Mutating a nanobody against a Corallococcus RelE/ParE family toxin

The target was a type II toxin-antitoxin system RelE/ParE family toxin from Corallococcus: MPIQLHPAATSEIEEVSDWYEDQRQGAGDLLDAAVLRALTDIEEHPDRWPLWPGIRHTPPIRRFLLQDHPFAIPYLIRDESVVVLAFAHLRRRPGYWLPRAHSSR

The starting nanobody, numbered sequentially rather than by an antibody scheme, was: DVQLQASGGGSVQAGGSLRLSCVASQNIDKLLLIGWYRQVPGSQRERVALILKGYTEYAGSVEGRFTISRDNAKNSIYLQMNNLKPEDSAVYYCRAERDDDYWGQGTQVTVSS

A model of the two together, with the target as the first chain:
Amino acid sequence: MPIQLHPAATSEIEEVSDWYEDQRQGAGDLLDAAVLRALTDIEEHPDRWPLWPGIRHTPPIRRFLLQDHPFAIPYLIRDESVVVLAFAHLRRRPGYWLPRAHSSR
Amino acid sequence: DVQLQASGGGSVQAGGSLRLSCVASQNIDKLLLIGWYRQVPGSQRERVALILKGYTEYAGSVEGRFTISRDNAKNSIYLQMNNLKPEDSAVYYCRAERDDDYWGQGTQVTVSS
């Protein structure tokens, strides 16, 4: 099931990747690899990952947690596509990305 | 808007090789996610190979046999397919994603036993 990225999620991925690379040479590459693995895991098994705790929404919003970086990917399934809403740092307010579920396709 | 033109499909016997090409109408350096998918009639499109910036990922069924690459100067994405099998027969679509989802028209690959 192909993944679509909300434009804000795309921007967050790029900003975080650039930030890691600025901190240490090669750290952006490690983030990029982790993001690609996460996206392909979600695309292959879109129903496998837990619902986002405490968030009520239709269609349901799921949470993919990265293992080696403090980020989560909120996504939903709509029109036979996976829609990624954010690349969210775990210290940000949960659900700041909710308006993206209503405004983006 | 990005337009993608896929080509290079054809008929080949099992064990043969093909090289698919996809030409984008704009600079592919700005695309976040690019790659190839394939579809047989009655099935969903399945991922073949993706590039995110400098990293590639392959479906397990094609790993070691297929190689994705790109030439930014020609705004082109390639899929080198070696040791082709009948189960690789499908329509192959190139894809690009950033703010919108862009798909090529598809190119047919047919592998005879």

Nothing was measured in the lab: the structures were predicted, and each effect was judged from the model's rating of the interface.

The first mutant was E57→K in the binder's CDR2, where the glutamate lay against the target's helical residues L36 and T40. Predicted binding was greatly reduced, and the model could no longer place the nanobody reliably. The target's R37 lies on the same stretch of helix, so charge repulsion was a possible cause.

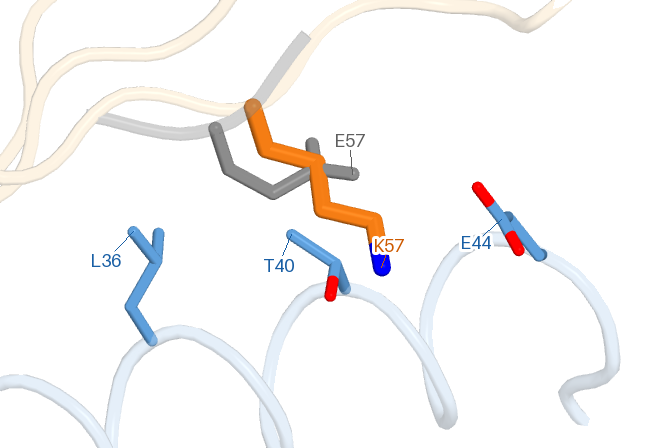
E57→K beside target L36, T40 and E44, with the old side chain gray, the new one orange and target residues blue. Here and below, any dashes link polar atoms that lie close in one sampled model; the text goes by what most predictions agree on, which may be fewer bonds.

In CDR3, D99→I replaced an aspartate that rested on target P7. Predicted binding was essentially unchanged, and the starting design remained the incumbent, the best so far. The isoleucine touched target H6, V83 and S104, and the backbones of binder residues 97 and 99 hydrogen-bonded to that of target L5. Losses elsewhere, including binder R98's bonds to target T10 and E14, may have offset these gains.

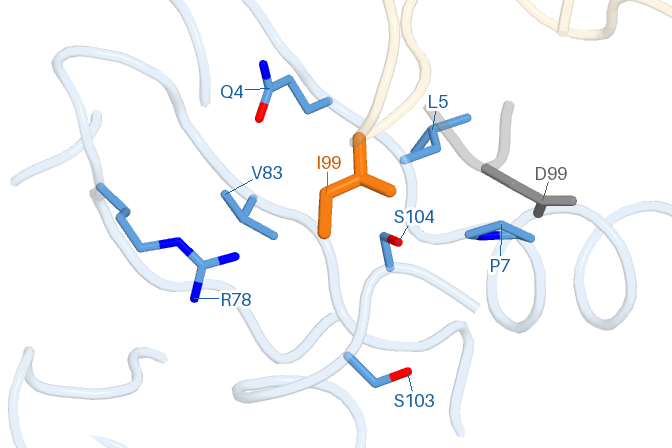
D99→I near target L5, P7, V83 and S104, with the old binder laid onto the new pose.

L52→H changed a CDR2 leucine nestled against target D32, V35 and L36. The modelled interface deteriorated. Histidine kept only the D32 contact, and binder L32 lost touch with target I13. A polar ring probably suited the hydrophobic patch at V35 and L36 poorly.

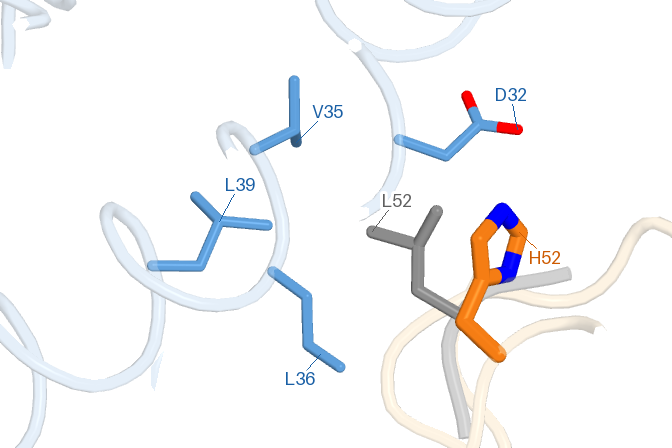
L52→H with target D32, V35, L36 and L39.

Next door, K53→Q replaced a lysine that hydrogen-bonded to target S17 and formed a salt bridge with target D32. The mutant underperformed in silico. Glutamine hydrogen-bonded to both residues but could not form the salt bridge, suggesting that positive charge was useful beside this acidic part of the target.

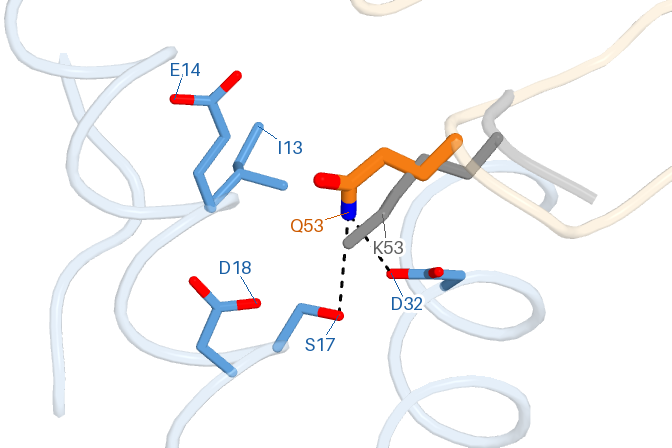
K53→Q with target E14, S17, D18 and D32.

In CDR1, L33→F enlarged a leucine that only grazed target L36. The mutation was predicted to be severely damaging. The phenylalanine reached target L5, while binder R98 lost its backbone hydrogen bond to target T10. These small changes did not account for so large an effect, though the ring may have been too bulky for the site.

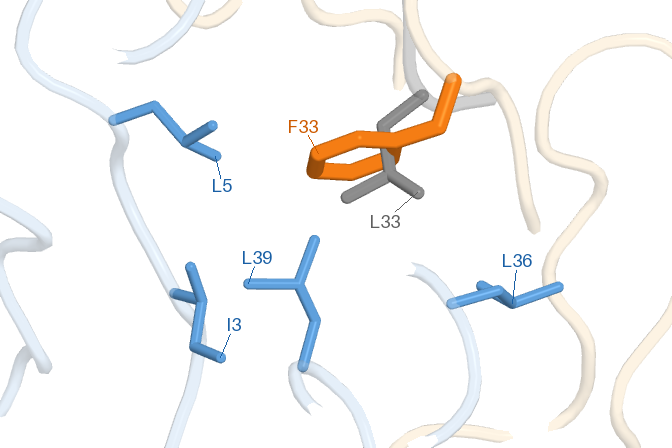
L33→F among target I3, L5, L36 and L39.

K53→E reversed the charge of the CDR2 lysine that bonded to target S17 and D32. This was predicted to weaken binding sharply, and no dependable arrangement of the complex emerged. Repulsion from target D18 and D32 would fit the order at this position: positive lysine first, neutral glutamine behind it and negative glutamate far behind.

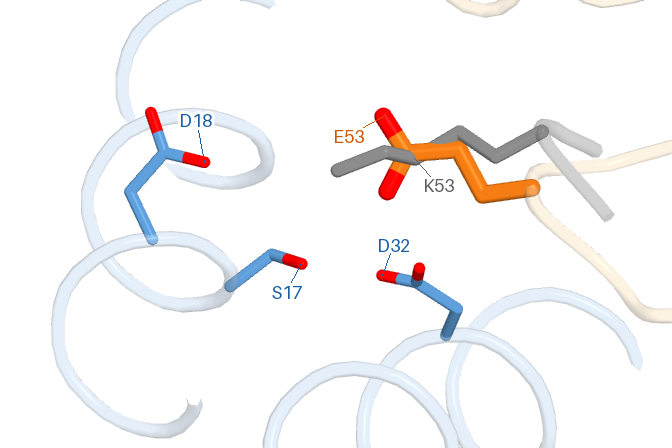
K53→E laid onto the earlier design's pose, with target S17, D18 and D32.

R98→S shortened a CDR3 arginine that paired with target E14 through its side chain and with target T10 through its backbone. The mutation was predicted to be tolerated, without displacing the incumbent. Serine made no consistent contact with the target, so the arginine's interactions apparently added little. Salt bridges often do little more than repay the cost of removing water from their charges.

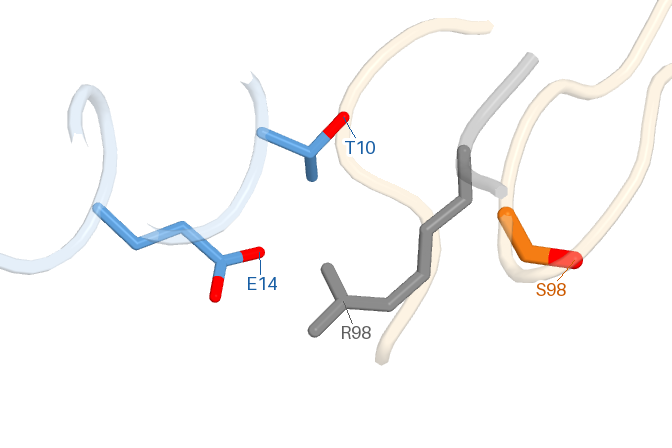
R98→S with target T10 and E14.

Also in CDR3, D101→E lengthened an aspartate that just brushed target Q4. Predicted binding stayed about the same, and the mutation was not kept. The extra methylene let glutamate lie against Q4 and hydrogen-bond to it, but restraining a more flexible side chain may have cancelled the benefit.

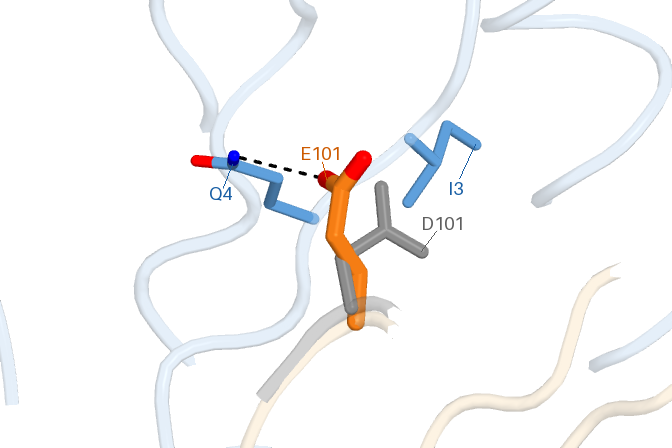
D101→E with target I3 and Q4.

Y55→S replaced a CDR2 tyrosine that lay across target D29, D32 and A33. The modelled interface improved greatly, and this mutant became the incumbent. Serine still touched D32 and A33 and added a hydrogen bond to the A33 backbone. The gain came even though binder K53 lost its bonds to target S17 and D32, and binder R98 its bond to target T10. A small polar side chain probably fitted this helix more closely than the ring had.

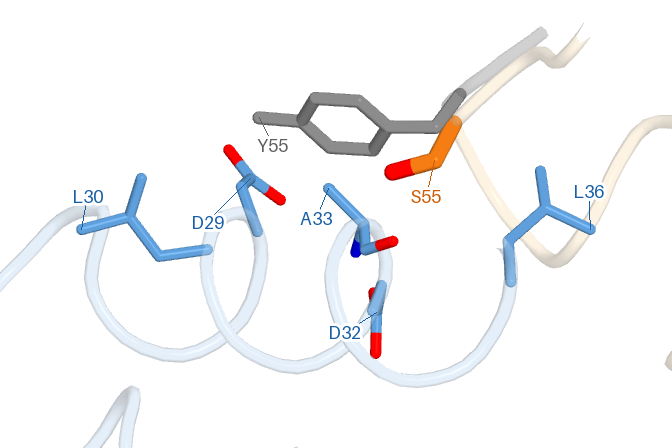
Y55→S with target D29, D32, A33 and L36.

With S55 carried forward, L52→F altered the CDR2 leucine that contacted target D32, V35 and L36. The mutant roughly matched the incumbent in silico, so leucine stayed. Phenylalanine preserved those contacts and reached target I13, although binder S55 and E97 each lost some packing. Taken with the histidine result, this suggested that hydrophobicity mattered more here than exact shape.

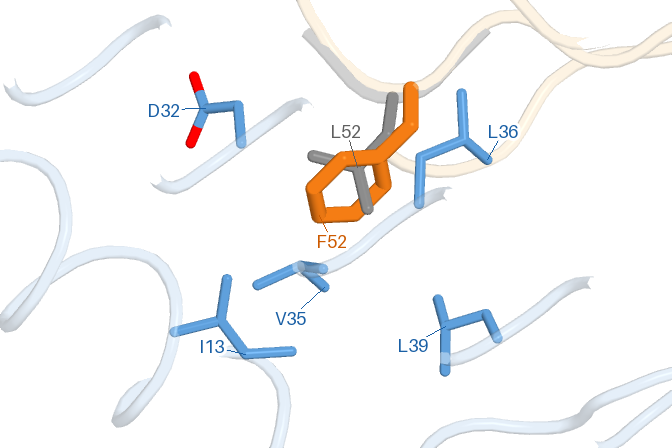
L52→F with target I13, D32, V35 and L36.

L50→F made the same exchange at another CDR2 leucine, which sat on target L36. Predicted binding was reduced. Yet the ring added contacts with target I3 and E43, and binder K53 recovered its bonds to target S17 and D32. The contacts did not explain the result; crowding near E43, a partner of the binder's framework, was one possibility.

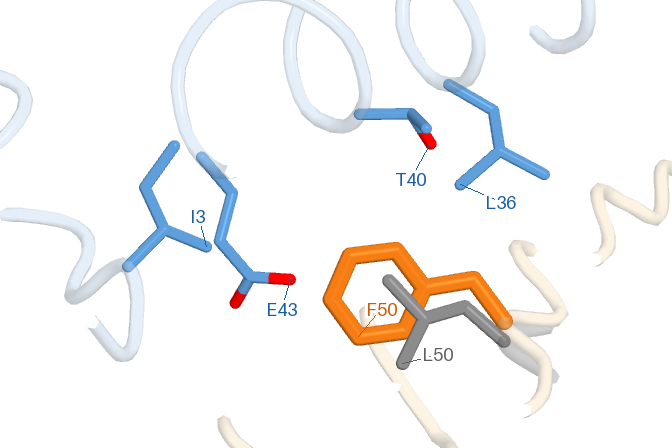
L50→F with target I3, L36, T40 and E43.

T56→L changed a CDR2 threonine in marginal contact with target L36. The effect on predicted binding was neutral, and the incumbent stood. Leucine likewise only skimmed L36, so its larger hydrophobic surface probably found little to cover.

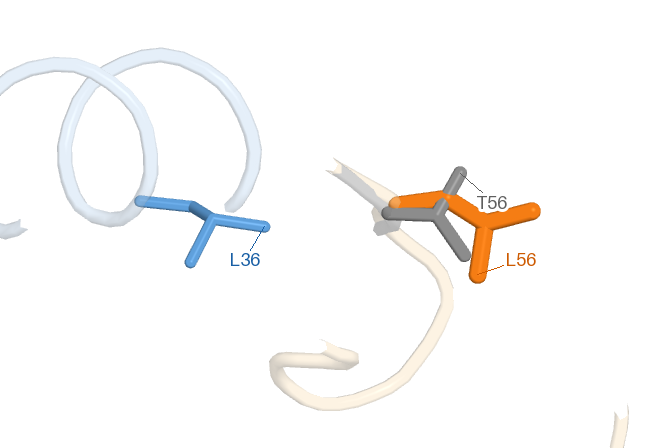
T56→L beside target L36.

In CDR1, L32→P replaced a leucine that leaned on target T10 in the incumbent. The mutation was predicted to weaken binding. Proline still touched T10 and binder L33 gained target I3, but binder L52 lost target D32. Because proline restricts the backbone and lacks an amide hydrogen, it may have distorted the loop.

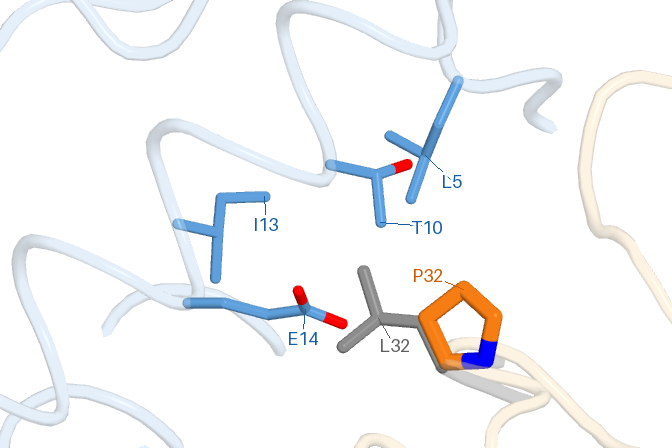
L32→P with target L5, T10, I13 and E14.

L32→A trimmed that same leucine, next to target T10, to a methyl group. This was predicted to be tolerated, though it was not adopted. Alanine had no lasting contact, but binder L31 now touched target T10 and E14, perhaps compensating. Binder L52 again lost target D32, so proline's penalty more likely came from backbone geometry than from that loss or the missing leucine.

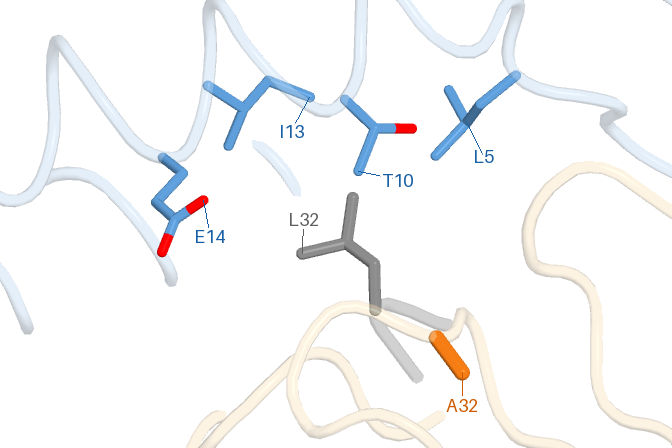
L32→A with target L5, T10, I13 and E14.

R95→H altered a CDR3 arginine that hydrogen-bonded to the backbone of I3, in a target strand. The modelled interface deteriorated. Histidine scarcely reached I3 and the hydrogen bond disappeared, probably because the shorter side chain could not span the gap.

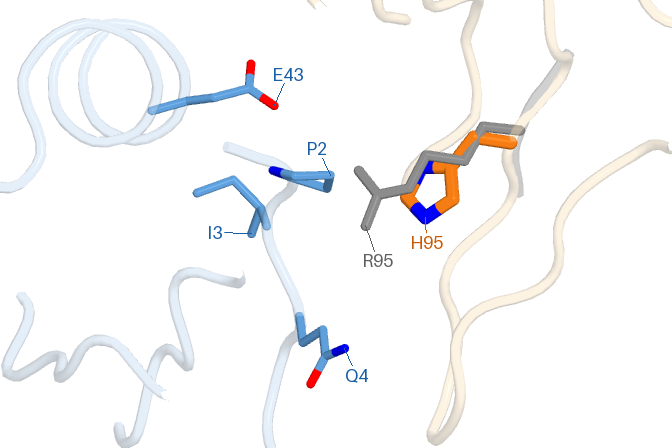
R95→H with target P2, I3, Q4 and E43.

E97→Q neutralized a CDR3 glutamate that lay along target Q4 and L5 and hydrogen-bonded to the L5 backbone. The mutant outperformed the incumbent in silico and replaced it. Glutamine made the same contacts, while binder K53 gained a salt bridge with target D18. The local contacts did not explain the gain, but an amide may have been easier to bury against the strand than a charged carboxylate.

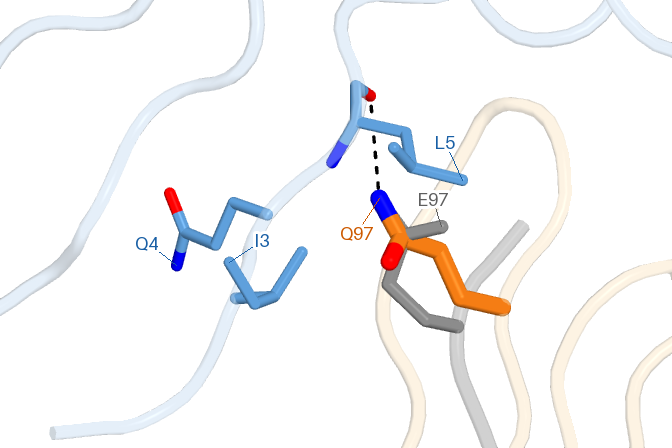
E97→Q with target I3, Q4 and L5.

On the design carrying S55 and Q97, R98→G removed the CDR3 side chain that touched target T10 and formed a salt bridge with target E14. Predicted binding was about unchanged, and arginine was retained. Glycine lost the salt bridge but hydrogen-bonded to T10 through its backbone. As with serine, the arginine side chain appeared dispensable.

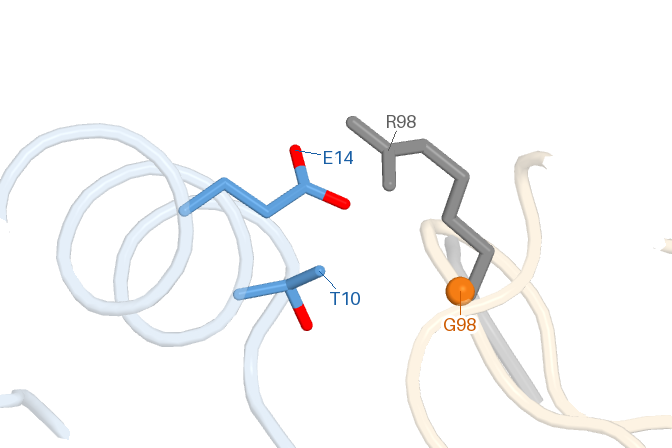
R98→G with target T10 and E14.

The best design overall was Y55→S + E97→Q, which far outperformed the start in silico and had a confidently predicted interface: DVQLQASGGGSVQAGGSLRLSCVASQNIDKLLLIGWYRQVPGSQRERVALILKGSTEYAGSVEGRFTISRDNAKNSIYLQMNNLKPEDSAVYYCRAQRDDDYWGQGTQVTVSS

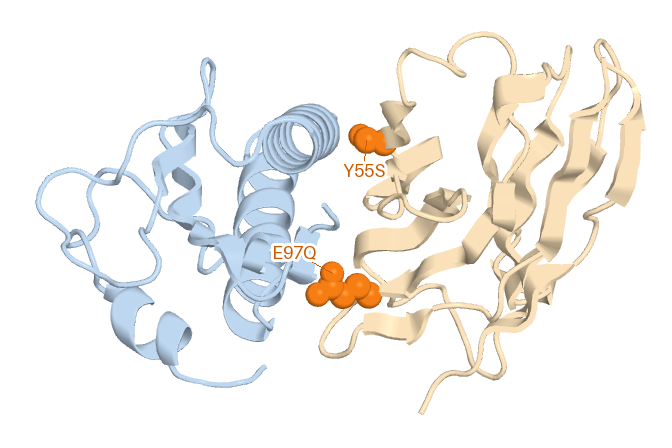
The whole final complex, with the target pale blue, the binder pale orange and the side chains from Y55→S + E97→Q as orange spheres.

The predictions favored a binder that covered both the target's helical face from D32 to E44 and its strand from I3 to L5. On the helix, they favored leucine at binder position 50, a hydrophobic residue at 52 and a small serine at 55 able to bond to the target backbone. Around these, charges were best kept complementary: binder K53 near target D18 and D32, and binder E57, which paired with target R37 in the final design. Along the strand, the long R95 and the neutral Q97 were preferred as backbone hydrogen-bond partners. Framework Y37, R47 and W103 also met the target, as did CDR3's D100, but none was varied.

The predictions disfavored reversing the charge at binder position 53 or 57, neutralizing 53, and placing histidine at 52 or 95, phenylalanine at 33 or 50, or proline at 32. Positions 56, 98, 99 and 101 accepted the substitutions tried without benefit, and extra contacts alone were a poor guide to stronger predicted binding.